The target is an antibiotic biosynthesis monooxygenase from Gammaproteobacteria.

Target sequence: MMISVFAVMIAKAGKKQQVLEIARANLNTVRAEQGCHEYRLVEDASDAGAFQKKLGEESFAFIEQWESMVALEAHLTTPHMQAYAKNTKDLLEDSAIYVMQSAD

Starting nanobody, numbered sequentially along the chain: QVQLQESGGGLVQAGGSLRLSCAASGSTSSSIFDGWYRQAPGKQRELLASINTSGKTRYADSVKDRFTISRDNAKNTVYLQINSLKPEDTAVYYCNSGQLEGPFYYDVYWGQGTQVTVSS

A model of the two together, with the target as the first chain:
């Protein structure tokens, strides 16, 4: 069953671009993982109007699609994700990870 | 600080079975998942099975009918029963444990590995 992930990262004040640099450097490596169908960085769109709920000025998110929960679990134990976690832990204030499946 | 030690590997004929053990020492109260992986020469390490804190198990499709993960919390040990072994199951088998290290991140600890060799 395909697994969707929306992972919001909330950086400490002034640290968002440092976290994004580390995250960008990891994108191609994650996209090459077995079972990765989508792995993208997103942030608040400018000029989206009054209905937009903002992630926040120091926030961004990952949009992910994984072939299965096993694929997602394997992703979490890769050396490049451990390096990402280690290199960003002191730059992040909070995170919110949503793991979702089809509701169709 | 968690240390993991695999045991139970060895040489077995095709169709045989082994029970691998992963004994944990140190602080394990923060464990959020445990898993078994294997790595054959020249191949990437692959996740075979995992078990979370609530006891939910998951398996790779390639092994789900032959392998069973279980945990004995009193012994701090995770087992992998590997049945109906084939020569292509020959690999070094590793266990790991994800340990919560802060509110939003975890570290992963790995054992040293145990060799499983399946002869035809």
């Amino acid at each position: 069953m395909m697994i969707s992930v929306f992972a919001v990262m909330i950086a400490k004040a002034g640290k968002k671009q440092q976290v994004l640099e580390i995250a960008r450097a990891n994108l191609n490596t994650v996209r090459a993982e077995q079972g990765c169908h989508e792995y993208r960085l997103v942030e608040d769109a400018s000029d989206a109007g009054a209905f937009q709920k903002k992630l926040g000025e120091e926030s961004f998110a990952f949009i992910e699609q994984w072939e299965s929960m096993v694929a997602l679990e394997a992703h979490l134990t890769t050396p490049h994700m451990q390096a990402y976690a280690k290199n960003t832990k002191d730059l992040l204030e909070d995170s919110a990870i949503y793991v979702m499946q089809s509701a169709d | 600080q968690v240390q993991l030690q695999e045991s139970g590997g060895g040489l077995v004929q095709a169709g045989g079975s082994l029970r691998l053990s992963c004994a944990a020492s140190g602080s394990t109260s923060s464990s959020i998942f445990d898993g078994w992986y294997r790595q054959a020469p020249g191949k990437q390490r692959e996740l075979l099975a995992s078990i979370n804190t609530s006891g939910k198990t998951r398996y790779a499709d390639s092994v789900k009918d032959r392998f069973t993960i279980s945990r004995d919390n009193a012994k701090n040990t995770v087992y992998l029963q590997i049945n109906s072994l084939k020569p292509e199951d020959t690999a070094v088998y590793y266990c790991n444990s994800g340990q919560l290290e802060g509110p939003f991140y975890y570290d992963v600890y790995w054992g040293q590995g145990t060799q499983v060799t399946v002869s035809s």

All structures and binding effects described here were computed, and none was measured in an experiment.

## Trial 1: S50N + V108R

In the starting nanobody, S50 in CDR2 hydrogen-bonded to target E73, and V108 in CDR3 packed against target T77 and Q82. The mutations were computed to be strongly unfavorable, and no reliable pose emerged. Either larger side chain may have crowded the target's helical surface.

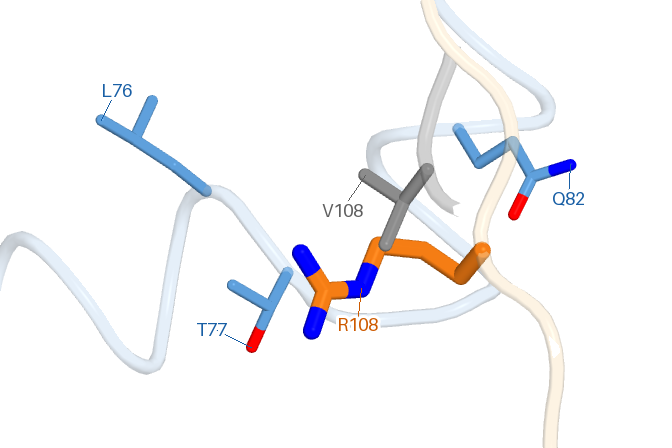
V108R near target L76, T77 and Q82, with the old side chain gray, the new one orange and target residues blue. Only one of the repeated predictions is pictured each time, with dashes for its possible hydrogen bonds; a bond that most other predictions lack is treated as absent in the text.

## Trial 2: R58Y + Y59I

In CDR2, R58 lay against target M69 and formed a salt bridge with E73, while Y59 grazed V70. The result was a large predicted loss. The variant could not be placed with confidence, possibly because tyrosine cannot replace the charge pairing.

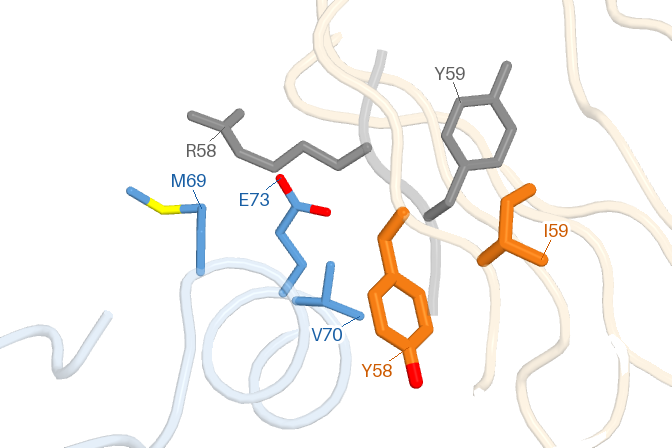
R58Y + Y59I with target M69, V70 and E73.

## Trial 3: Y106F + D107E

In CDR3, Y106 packed against target L76 and hydrogen-bonded to its backbone, and D107 brushed Q82. The pair ranked better and became the working design. F106 kept the packing without the hydrogen bond, and E107 remained peripheral. The hydroxyl appeared dispensable, but the contacts did not explain the gain.

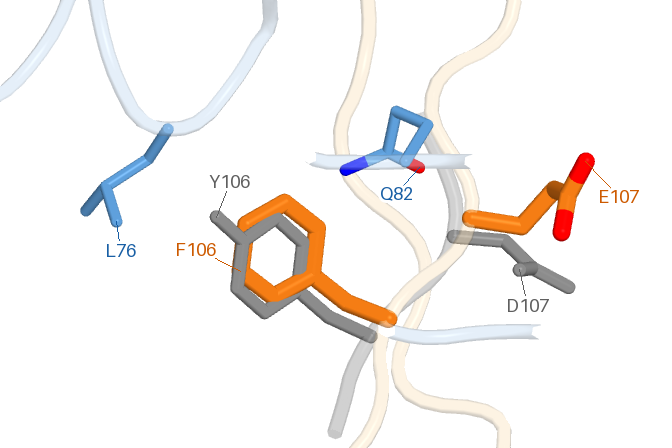
Y106F + D107E with target L76 and Q82.

## Trial 4: G98F + P103S

Neither G98 nor P103, both in CDR3, had a persistent target contact. Replacing them produced a large predicted gain, and both mutations were kept. F98 packed against target L76 and T77, while S103 stayed clear of the target. Binder F33 gained contacts with E73 and L76, whereas binder F106 left L76 and Y105 left K86. The new ring plausibly extended a hydrophobic cluster around target L76, although removing the proline could also have reshaped the loop.

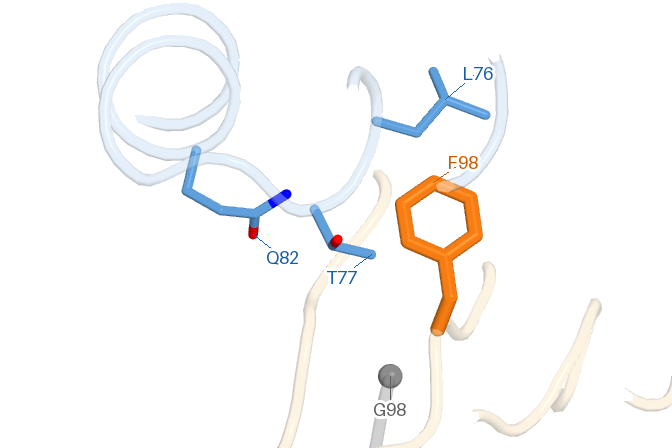
G98F with target L76, T77 and Q82.

## Trial 5: F33H + R58Y

F33 in CDR1 covered target E73, L76 and T77, and binder R58 now contacted only M69. This variant ranked far worse than the working design and had no dependable pose. A more polar ring may have suited the L76 patch poorly, but R58Y had also been part of an earlier predicted loss.

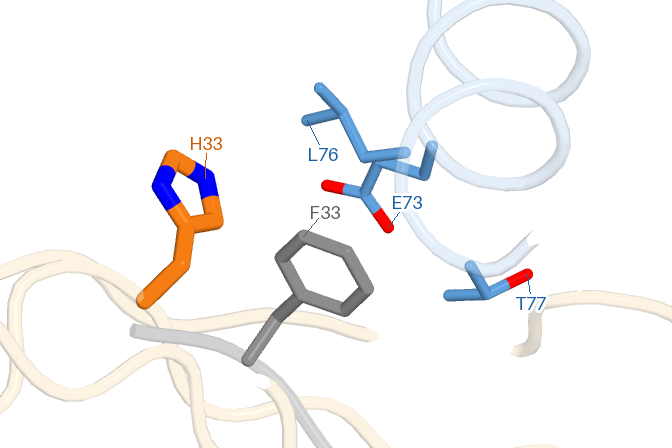
F33H with target E73, L76 and T77.

## Trial 6: R58Q + F98M

Binder R58 rested on target M69, and binder F98 on L76 and T77. The mutations were expected to hurt considerably. Q58 preserved the M69 contact, but M98 reached only L76, and binder F33 lost its hold on that leucine. A flexible methionine probably supported the cluster less well than a flat ring.

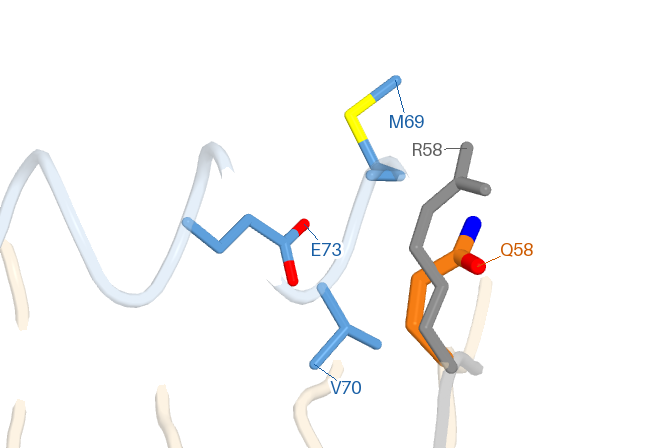
R58Q with target M69, V70 and E73.

## Trial 7: S50E + F106L

Binder S50 hydrogen-bonded to target E73, while binder F106 only skimmed Q82 and A85. A large predicted loss followed, with no credible pose. Glutamate at position 50 would be bulkier than serine and would face another negative charge, making it the likelier cause.

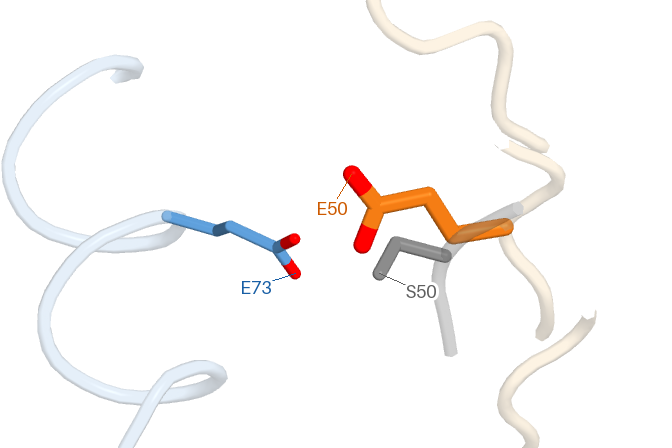
S50E with target E73.

## Trial 8: F33H + Y105T

Binder F33 packed against target E73, L76 and T77, and Y105 in CDR3 against A85 and K89. The combination was computed to be highly unfavorable, and its pose was uncertain. Both mutations reduced hydrophobic surface, and threonine was probably too short to lie along the lysine's aliphatic stem.

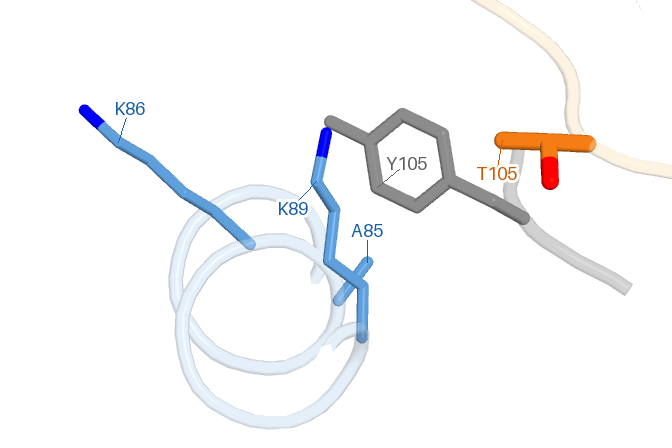
Y105T, laid onto the earlier design's pose, with target A85, K86 and K89.

## Trial 9: F33H + F106H

Binder F33 sat on target E73, L76 and T77, with binder F106 at the fringe of Q82 and A85. The double histidine variant ranked much worse. H33 retained only a glancing contact with E73, and binder V108 lost a backbone hydrogen bond to Q82. New hydrogen bonds, from H106 to the target L76 backbone and from the binder S103 backbone to S95, apparently could not offset these losses.

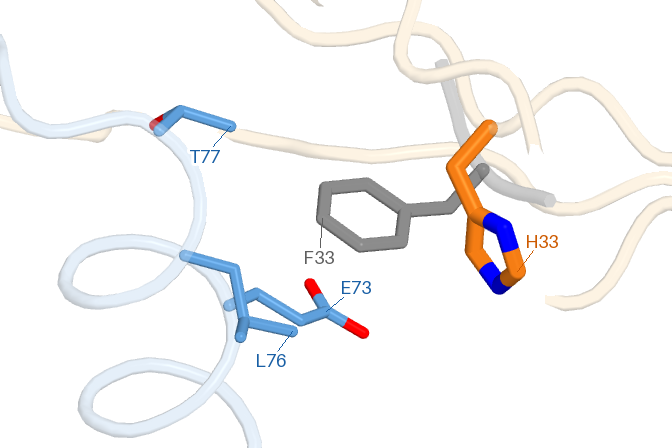
F33H with target E73, L76 and T77.

## Trial 10: F33L + N96F + V108K

Binder F33 contacted target E73, L76 and T77, and N96 in CDR3 grazed T77. Binder V108 packed against T77 and Q82, with a backbone hydrogen bond to the latter. Together the mutations were expected to hurt badly, and no reliable pose was found. Changing three residues around target T77 may have disrupted the fit there.

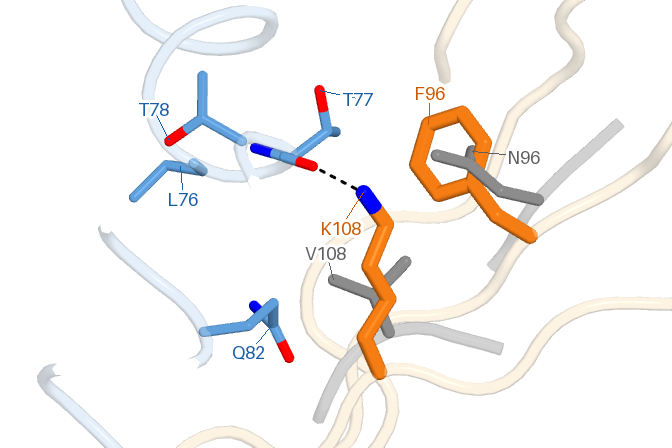
V108K + N96F with target L76, T77, T78 and Q82.

## Trial 11: F33L + F104L

Binder F33 spanned target E73, L76 and T77, while F104 in CDR3 lay on L92, E93 and D94. The predicted loss was large. L104 kept its packing partners, but L33 retained only E73, and binder V108 lost its backbone bond to Q82. This pointed toward position 33, where hydrophobicity without the ring seemed insufficient.

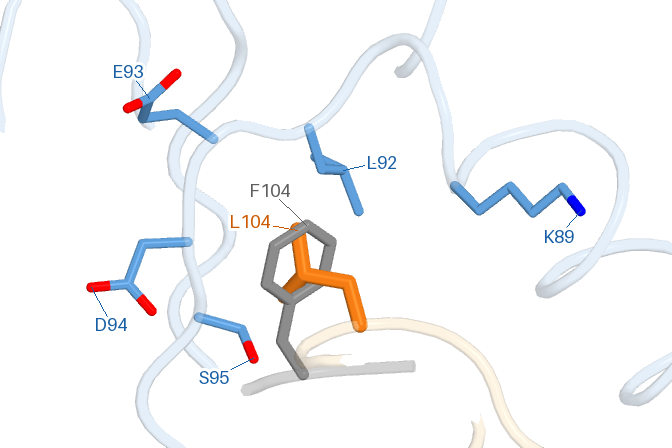
F104L with target K89, L92, E93, D94 and S95.

## Trial 12: F33L + S50G

Binder F33 and S50 both met target E73, through packing and a hydrogen bond respectively, and F33 also covered L76 and T77. The variant ranked far worse and could not be positioned reliably. Glycine removed the hydrogen-bonding hydroxyl, which may have compounded the loss of the ring.

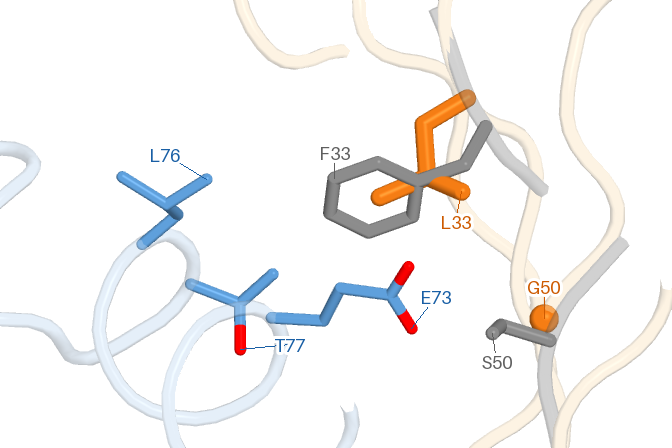
F33L + S50G with target E73, L76 and T77.

## Trial 13: T53N + F104Y

T53 in CDR2 had no lasting target contact, and binder F104 packed against target L92, E93 and D94. The pair was computed to be favorable and was carried forward. N53 remained off the interface. Y104 kept the packing, extended it to K89, and hydrogen-bonded to the backbones of K89 and L92. Binder S103 gained hydrogen bonds to target D94 and S95, and binder F106 reached M81. The added hydroxyl probably anchored CDR3 where the target's helix gives way to a loop and strand.

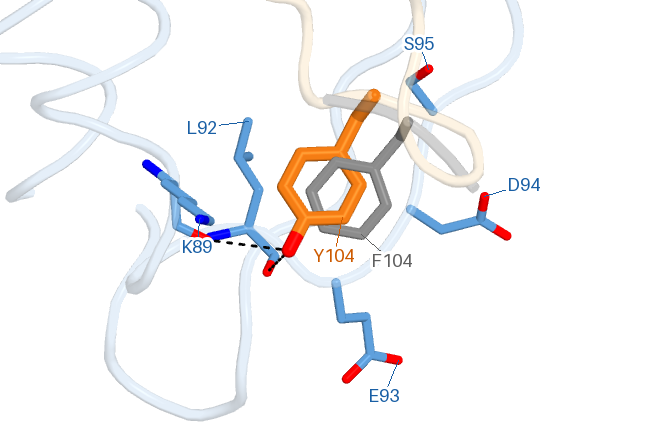
F104Y with target K89, L92, E93, D94 and S95.

## Trial 14: R58G + N96Y

Binder R58 packed against target M69, and binder N96 lightly touched T77. The predicted effect was about neutral, so the working design stayed unchanged. G58 merely brushed V70. Binder Y96 and framework Y37 gained packing on T77 as F98 lost it. Binder S103 and F106 added hydrogen bonds to S95 and Q82, while V108 lost its Q82 packing. These exchanges may have balanced out, and the arginine was dispensable in this combination.

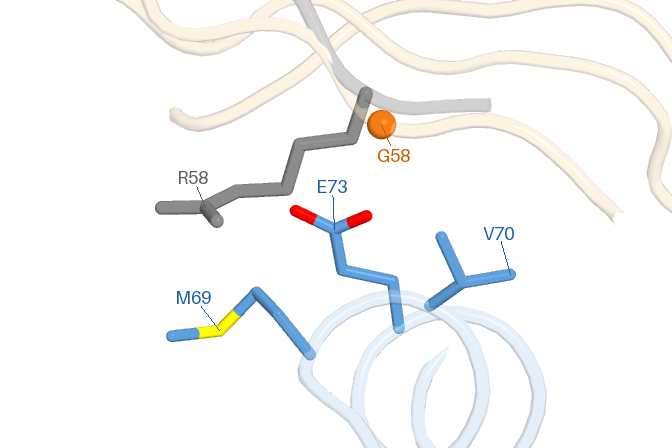
R58G with target M69, V70 and E73.

## Trial 15: S50Y + F98Q

Binder S50 hydrogen-bonded to target E73, and binder F98 covered L76 and T77. The mutations were computed to be very unfavorable, leaving the pose unresolved. Tyrosine may have been too large for the serine's site, and polar glutamine was probably a poor partner for L76.

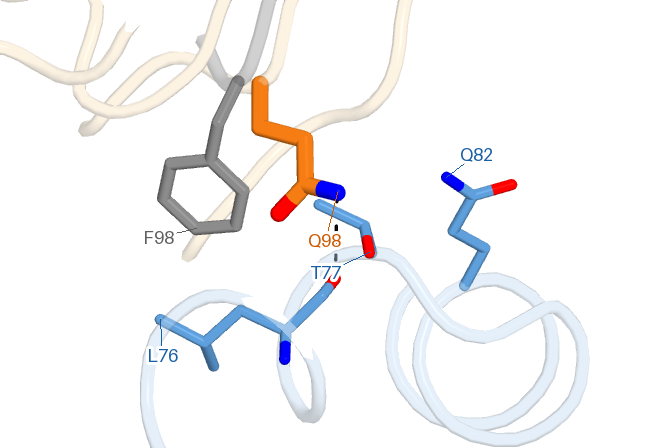
F98Q with target L76, T77 and Q82.

## Trial 16: S31T + K56T + E101Y

S31 in CDR1 and K56 in CDR2 made no consistent target contact, and E101 in CDR3 grazed target K89. The trio was expected to help and entered the working design. None of the new residues held a stable contact. Binder S103 gained a hydrogen bond to the target S95 backbone and the F106 backbone gained one to Q82, while V108 lost its Q82 packing. The benefit may have been indirect, through loop conformation.

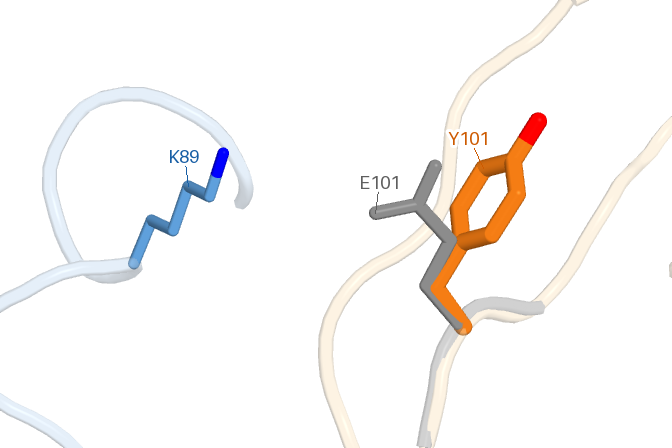
E101Y with target K89.

## Best design

The trial 16 design was the best overall, ranking far better than the start with a confidently predicted interface. It carried S31T + T53N + K56T + G98F + E101Y + P103S + F104Y + Y106F + D107E.

Final sequence: QVQLQESGGGLVQAGGSLRLSCAASGSTSSTIFDGWYRQAPGKQRELLASINNSGTTRYADSVKDRFTISRDNAKNTVYLQINSLKPEDTAVYYCNSFQLYGSYYFEVYWGQGTQVTVSS

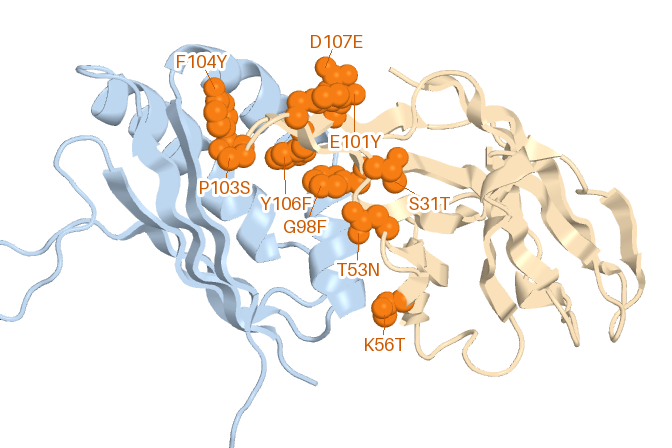
The whole final complex, with the target pale blue, the binder pale orange and side chains that differ from the start as orange spheres.

## What the predictions favored

No mutation was tested alone, so these preferences are inferences. On the target's V70–T77 helical surface, the predictions favored phenylalanines at binder positions 33 and 98 over L76 and T77, and a small hydrogen-bonding serine at 50 facing E73. Framework Y37 bonded to T77 and L47 packed against V70, E73 and A74, but neither was varied.

Farther along the target, the favored CDR3 placed aromatic F106 on M81 and A85, and Y105 on A85, K86 and K89. Compact V108 sat against T77, with its backbone bonded to Q82. Binder Y104 offered both a ring and a hydroxyl to the K89–D94 stretch, and S103 hydrogen-bonded to D94 and S95.

The changes to avoid, each seen only in variants with large predicted losses, were histidine or leucine at 33, methionine or glutamine at 98, every tested replacement of S50, threonine at 105, leucine at 104, leucine or histidine at 106, and long basic residues at 108. Position 58 was less clear, since tyrosine and glutamine accompanied predicted losses but glycine was tolerated alongside N96Y.